Q: What are the target and the starting design?

A: The target is large ribosomal subunit protein uL6 from Syntrophomonas wolfei subsp. wolfei: MSRIGKKPISLPAGVEVSIKDNAISVKGPKGVLEWALPEGITVVQEGNELVVKRPSDIKQHRAMHGLSRALIANMVQGVSAGFEKKLELVGVGYRAQMQGKKLVISIGFSHPVEVEPPEGIEFEVPAVTRITVKGIDKQLVGNTAAHIRAIRKPEPYKGKGIKYENEVIRRKAGKAGGK

The starting design is a 75-residue minibinder: DFSPRSFMSVANKFMREVAKLVGASAETLRELKERIQRYLAENADEAGSPDWRQARRVLDFLIEFIDRLIEELEQ

Modelled complex:
Amino acid sequence: MSRIGKKPISLPAGVEVSIKDNAISVKGPKGVLEWALPEGITVVQEGNELVVKRPSDIKQHRAMHGLSRALIANMVQGVSAGFEKKLELVGVGYRAQMQGKKLVISIGFSHPVEVEPPEGIEFEVPAVTRITVKGIDKQLVGNTAAHIRAIRKPEPYKGKGIKYENEVIRRKAGKAGGK
Amino acid sequence: DFSPRSFMSVANKFMREVAKLVGASAETLRELKERIQRYLAENADEAGSPDWRQARRVLDFLIEFIDRLIEELEQ
């Protein structure tokens, strides 16, 4: 048959897939994600793998295929291993703590900022300057982490604020203090 | 019916538009990104709808993909 999709999606243990009525449901140990597939995209299970198929090799179909495969692969990983984003507080006296499931951040405002986890999101504070955002929906995890970072984005002079763990903060020499 | 079904249908239409415009200019891709962002903002209060959550996941992914395309064009 045609060479459709360069990589099948391997199904980890505990992940079940249902494909019906042009929709895919992916169930795993951490939960369930669903997607109503776009017209023209077909997903079939071959043994322990999912194969995403496209109607032809024209450019638009190749792009739709690649987008669809990436989304489904994210769903499989989300319900099995899950996704997380790690944030770091930079600044003297900045800290995070958990109050039940709620995240409480002290970052120099007159009172702490409280963040409720959206459905499907769990917060962890493994250290007073570190926040982990976890969930099965990759996009929701990323957006939730971005929302928390936006509470106090890193400033360009001292780098103070909330940053992603691996984010490199470009610092500007501000006004030349010695000049 | 203010269209739980309609949310996912709209998201899949945007996905087809992105697929058609993979080779387009950065300006064209930015215009598409702005249309998706506007749709997200117009429907932000639907957070409790399962159809919206599914659609939002797709739309946010499309924005990330468009951003990568623009980055590649401008490198």

All structures and binding effects here are predictions from computer-generated interfaces, not measurements.

Q: How does the binder sit?

A: It binds through its first and third helices. From the first, Met15 lies against the target's Trp35, Met64, Leu67, Ser68 and Leu71, while Asn12 hydrogen-bonds to the target's Ala36 backbone. From the third, Phe61 covers the target's Leu67, Ala70, Leu71 and Gln139. Gln54 and Arg57 hydrogen-bond to a target strand, and Arg56 and Arg57 form salt bridges with the target's Asp137.

Q: The first trial swaps the binder's Arg53 to Ser and Val58 to Arg, both in the third helix. What happens?

A: It scores far below the starting design, which remains the incumbent. No reliable binding mode emerges. Arg53 only grazes the target's Glu119, but Val58 rests on its Trp35, where a long, charged arginine may not fit.

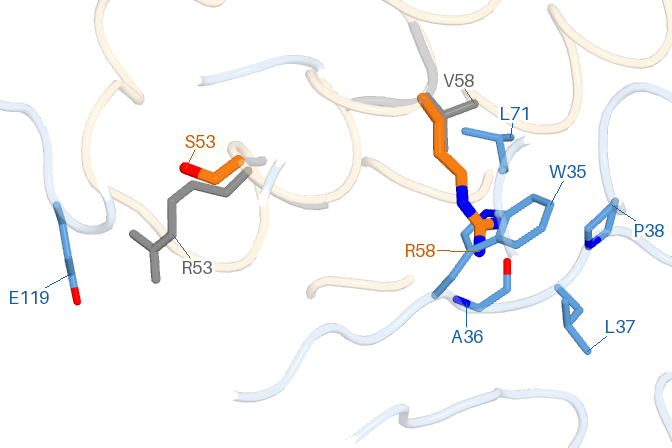
Val58 to Arg and Arg53 to Ser, overlaid on the earlier pose near the target's Trp35 and Glu119, with old side chains gray, new ones orange and target residues blue. These views use one predicted model apiece and draw its polar contacts as dashes; the discussion ignores those that don't recur across predictions.

Q: What about Ala19 to Asn, in the first helix, with Gln54 to Ser?

A: Predicted affinity is much lower, and the placement becomes uncertain. Ala19 sits against the target's Met64, a greasy neighbor for an amide. Serine may also be too short to reproduce Gln54's hydrogen bond to the target's Ala36 backbone.

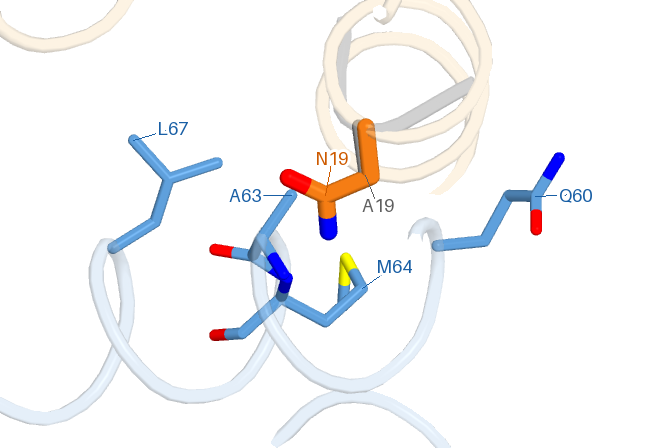
Ala19 to Asn, overlaid on the earlier pose by the target's Ala63 and Met64.

Q: And Met8 to Lys with Ala19 to Leu?

A: The pair underperforms badly in silico. Met8 leans on the target's Trp35, whereas lysine merely brushes Ala36. Leu19 extends from the target's Met64 to Ala63 and Leu67, but Lys20 loses the target's Gln60, so the added bulk may displace the helix.

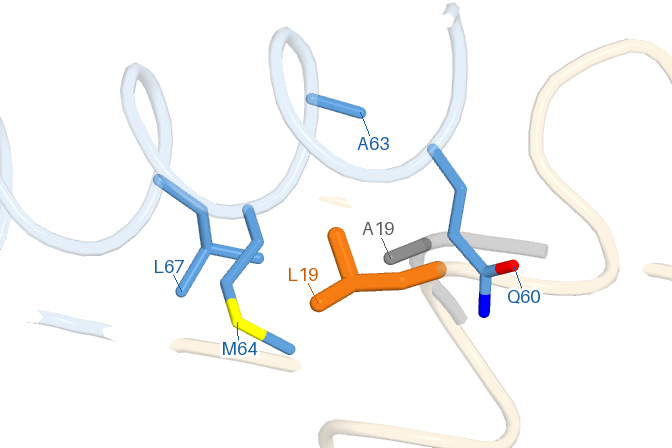
Ala19 to Leu among the target's Gln60, Ala63, Met64 and Leu67.

Q: Next, Arg57 to Ser and Phe61 to Val?

A: The predicted effect is strongly negative. Ser57 gives up the salt bridge and the hydrogen bond to the target's Glu34 backbone, and Val61 keeps only the target's Leu71. Shortening both side chains probably leaves this surface poorly covered.

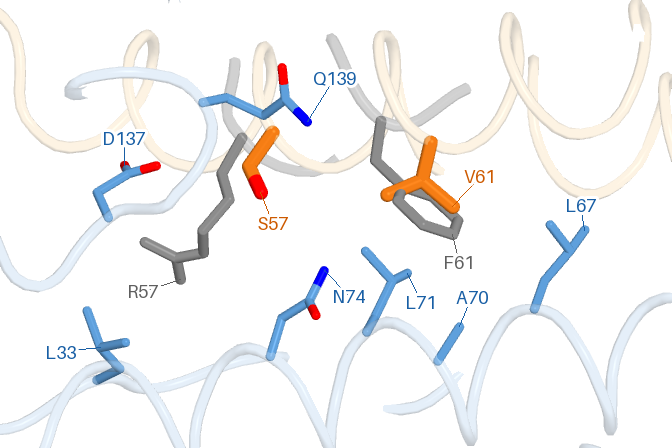
Phe61 to Val and Arg57 to Ser near the target's Leu71, Asp137 and Gln139.

Q: Suppose Ala19 to Leu comes with Phe65 to Arg, in the third helix?

A: This is predicted to diminish binding sharply. Arg65 still touches the target's Leu67, but puts a charge where a hydrophobic ring was. Leu19 again spreads out, while Met15 loses the target's Ser68 and Leu71, and Lys20 its Gln60. The recurring losses suggest crowding at position 19.

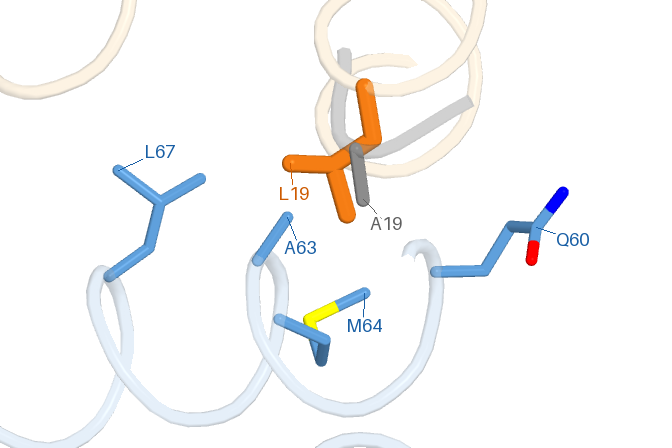
Ala19 to Leu beside the target's Ala63, Met64 and Leu67.

Q: How does Gly23 to Thr, in a loop, fare with Phe61 to Ser?

A: It scores about level with the incumbent, which stays. Ser61 retains only the target's Leu71. However, Thr23 settles against the target's Lys59, which glycine hardly reaches, and Val22 picks up its Ala63. These gains may offset the missing ring.

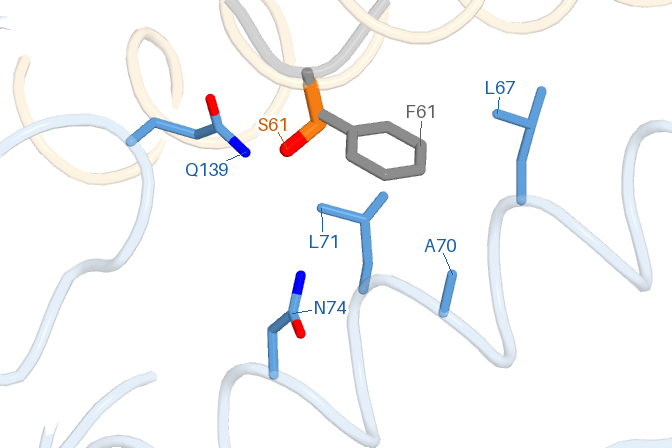
Phe61 to Ser facing the target's Leu67, Ala70 and Leu71.

Q: What follows from Arg56 to Asp and Glu64 to Ile, both in the third helix?

A: Predicted affinity is far lower. Arg56 pairs with the target's Asp137 and lies on Leu140, while Asp56 makes no lasting contact and may be repelled by Asp137. Ile64, like the glutamate, only skims the target's Gln139.

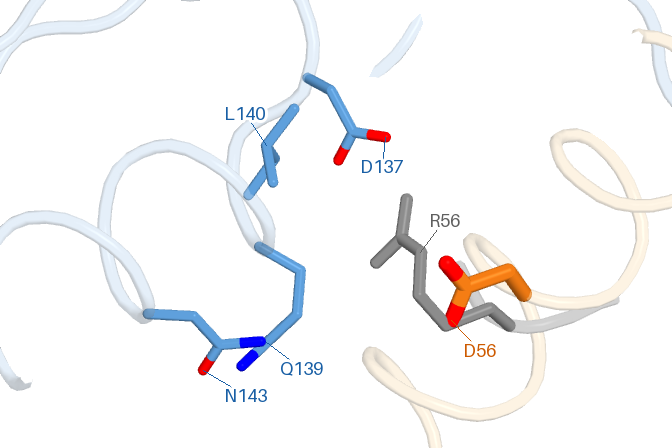
Arg56 to Asp near the target's Asp137 and Leu140.

Q: And Arg56 to Lys with Phe65 to Leu?

A: It scores far below the incumbent, with no dependable pose. Lysine keeps the charge facing the target's Asp137, and leucine remains hydrophobic beside its Leu67, so the old contacts do not readily explain the drop.

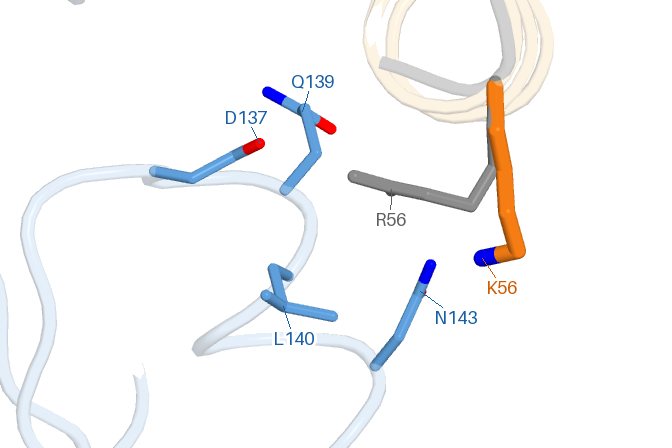
Arg56 to Lys, overlaid on the earlier pose near the target's Asp137 and Leu140.

Q: What about Arg57 to Glu with Phe61 to Tyr?

A: The predicted effect is heavily negative, and the complex is poorly defined. Glutamate would bring like charge toward the target's Asp137, and tyrosine could bury a hydroxyl near its Leu67 and Leu71.

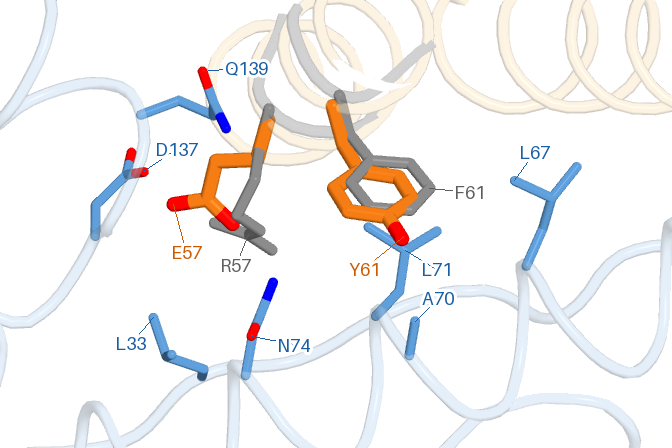
Phe61 to Tyr and Arg57 to Glu near the target's Leu67, Leu71 and Asp137.

Q: Now Phe61 to Ile and its neighbor Leu62 to Asn?

A: This underperforms by a wide margin in silico. Ile61 keeps the hydrophobic contacts but loses the target's Gln139, and polar Asn62 nearly lets go of its Leu67. Arg57 and Asp60 lose hydrogen bonds to the target's Glu34 and Asn143, although Gln54 gains one to Glu34, suggesting a shifted helix.

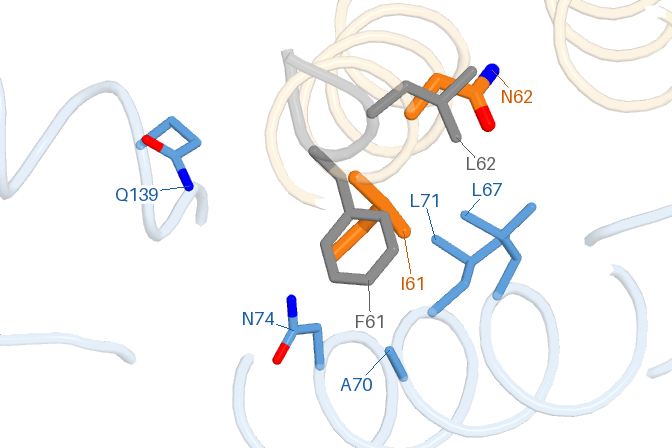
Phe61 to Ile and Leu62 to Asn by the target's Leu67, Ala70 and Leu71.

Q: How about Gly23 to Ala with Gln54 to Phe?

A: Predicted affinity is much lower, without a convincing docked arrangement. Gly23 scarcely meets the target, though it may shape the loop. A phenyl ring cannot make Gln54's hydrogen bond to the target's Ala36.

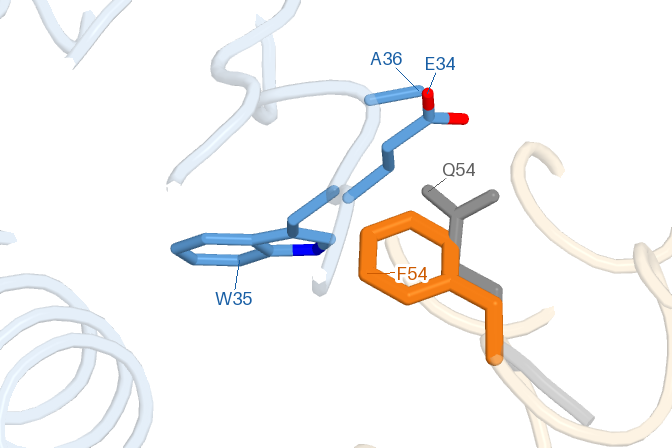
Gln54 to Phe, overlaid on the earlier pose beside the target's Glu34, Trp35 and Ala36.

Q: And Met15 to Asn with Phe61 to Tyr?

A: These swaps are predicted to diminish binding greatly, and no pose is trustworthy. Met15 fills the hydrophobic patch between the target's Trp35 and Leu67, which a short, polar asparagine probably cannot do. Tyr61 may share the blame.

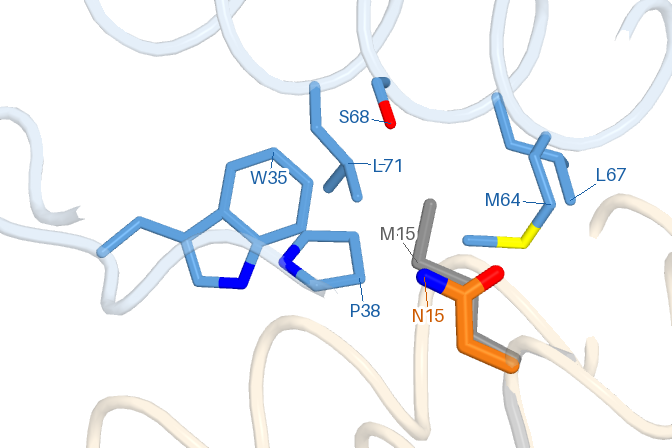
Met15 to Asn, overlaid on the earlier pose among the target's Trp35, Met64 and Leu67.

Q: What does Leu62 to Ile do alongside Phe65 to Met?

A: The variant scores far below the incumbent and finds no clear placement. Both original residues touch the target's Leu67, and both replacements are hydrophobic. Shape may matter, but the contacts leave the cause open.

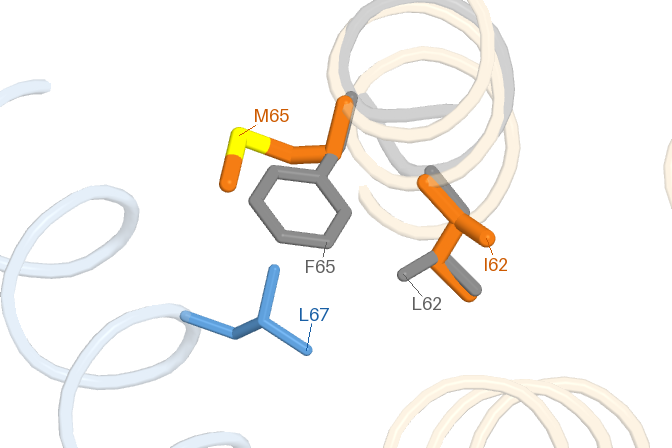
Phe65 to Met and Leu62 to Ile, overlaid on the earlier pose at the target's Leu67.

Q: Then Val18 to Pro, in the first helix, with Phe61 to Ala?

A: It underperforms severely in silico, with an uncertain binding mode. Val18 only brushes the target's Leu67, but proline tends to break helices. Ala61 also removes the ring, although the Ser61 trial shows that this can be tolerated.

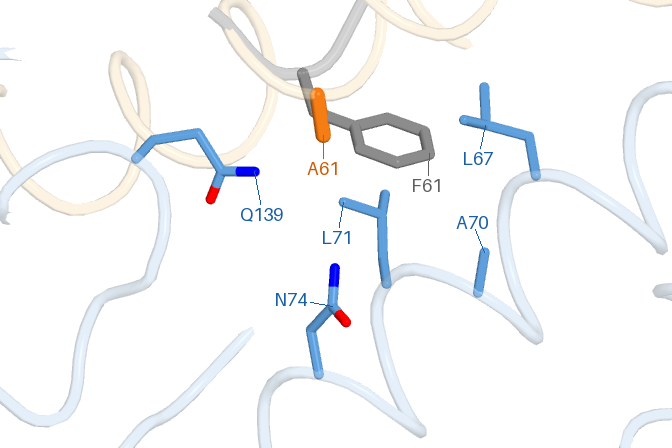
Phe61 to Ala opposite the target's Leu67, Ala70 and Leu71.

Q: What about Asn12 to Tyr and Gln54 to Val?

A: The predicted effect is strongly negative. Tyr12 keeps the hydrogen bond to the target's Ala36 and adds one to Leu37. Yet Val54 loses its own bond to Ala36, retaining only Trp35, while Met8 leaves the target's Trp35 and Arg56 its Leu140. These losses apparently outweigh the gains.

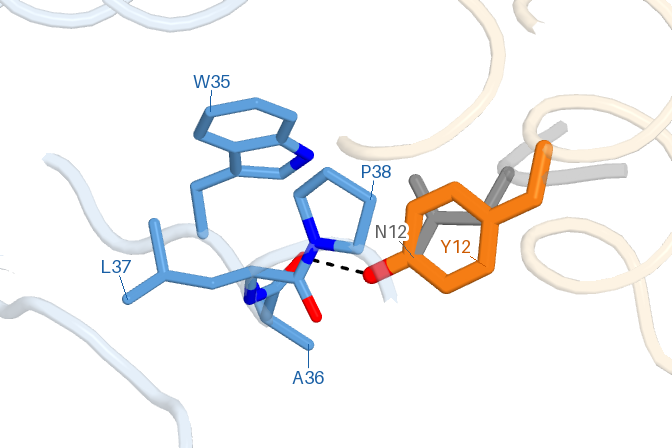
Asn12 to Tyr along the target's Ala36, Leu37 and Pro38.

Q: And Phe61 to Asp with Phe65 to His?

A: Predicted affinity is lower. Asp61 keeps the target's Leu71 and hydrogen-bonds to Gln139, but loses Leu67 and Ala70. His65 stays on Leu67, and Glu64 gains a salt bridge to the target's Lys138. The polar gains may only partly repay the lost hydrophobic cover.

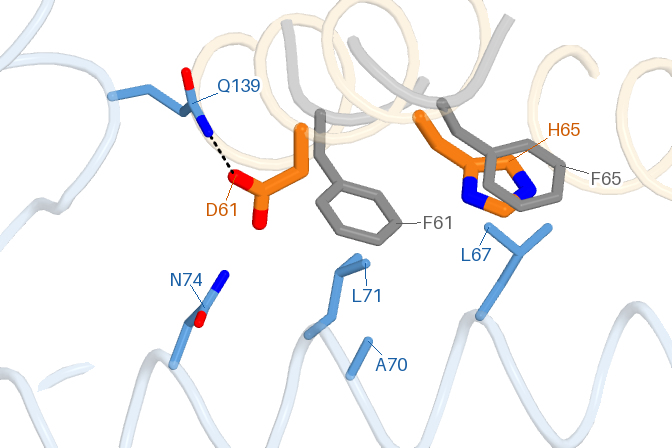
Phe61 to Asp and Phe65 to His near the target's Leu67, Leu71 and Gln139.

Q: What happens with Ala55 to Gly and Glu64 to Asp, both in the third helix?

A: This outperforms the incumbent in silico and replaces it, so both swaps carry forward. Position 55 has no stable target contact either way. The shorter Asp64 hydrogen-bonds to the target's Gln139, which glutamate only skims. That is a plausible cause, though neither swap is tested alone.

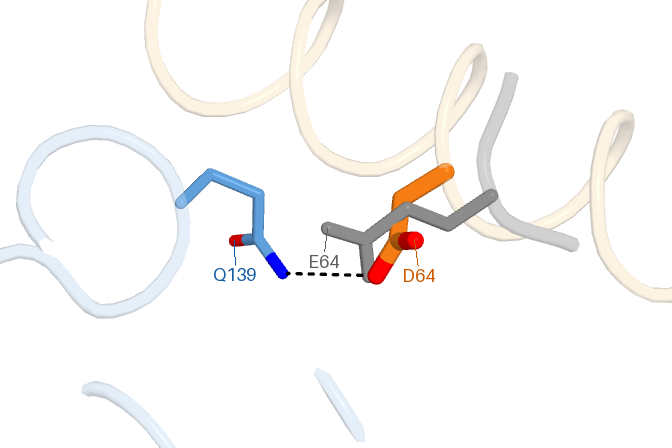
Glu64 to Asp beside the target's Gln139.

Q: On that design, what about Met15 to Phe and Arg57 to Met?

A: The pair is predicted to boost binding, and both swaps are kept. Phe15 retains methionine's contacts with the target's Trp35, Met64, Leu67 and Ser68, and adds Pro38. In the incumbent, Arg57 touches the target's Leu33 and Asp137 and hydrogen-bonds to Glu34, whereas Met57 lies against Leu33 and Met75. Arg16 also gains a backbone hydrogen bond with the target's Gln60. Fuller hydrophobic packing may explain the gain, but the credit cannot be divided.

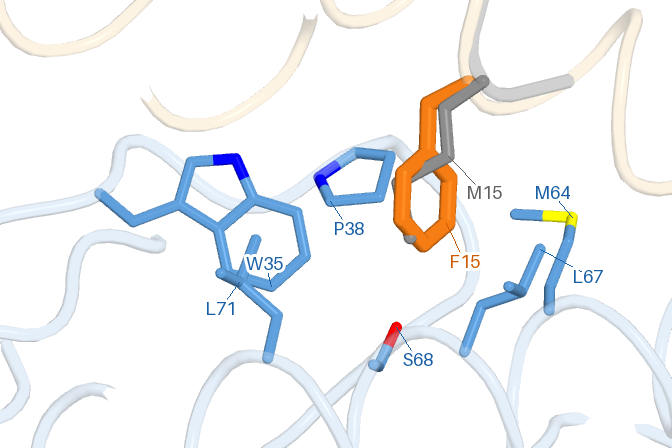
Met15 to Phe among the target's Trp35, Pro38, Met64 and Leu67.

Q: Which design is best overall?

A: The one carrying Phe15, Gly55, Met57 and Asp64, which scores above the start and has a confidently predicted interface: DFSPRSFMSVANKFFREVAKLVGASAETLRELKERIQRYLAENADEAGSPDWRQGRMVLDFLIDFIDRLIEELEQ

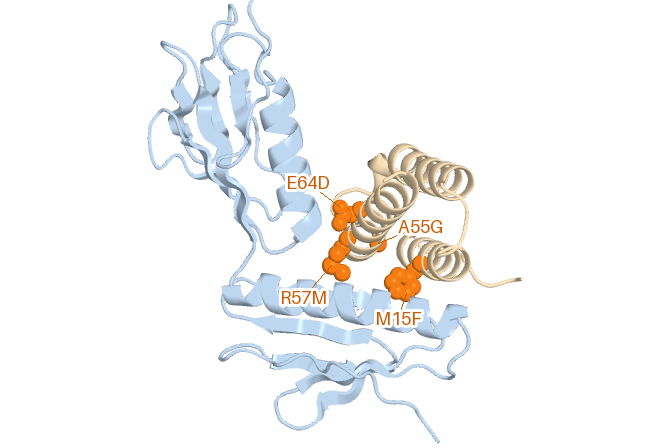
The final complex, with the target pale blue, the binder pale orange and side chains that differ from the start as orange spheres.

Q: What does this target want from a binder?

A: The predictions favor a hydrophobic center: phenylalanine at binder position 15 between the target's Trp35 and Leu67, methionine at 57 against its Leu33 and Met75, and Met8 and Val58 on its Trp35. Phe61 and Phe65 cover the target's Leu67, though the ring at 61 seems dispensable when contacts are gained elsewhere. Around this center, they favor hydrogen-bonding side chains, with Asn12 and Gln54 at the target's Ala36 backbone and Asp64 at its Gln139, plus a small alanine at 19.

They disfavor acids at binder positions 56 and 57 near the target's Asp137, polar replacements at 15, 58 and 62, extra bulk at 19 and proline within the first helix. Even mild changes involving Arg56, Leu62 and Phe65 score poorly. Since every trial pairs its swaps, each single-position preference remains an inference.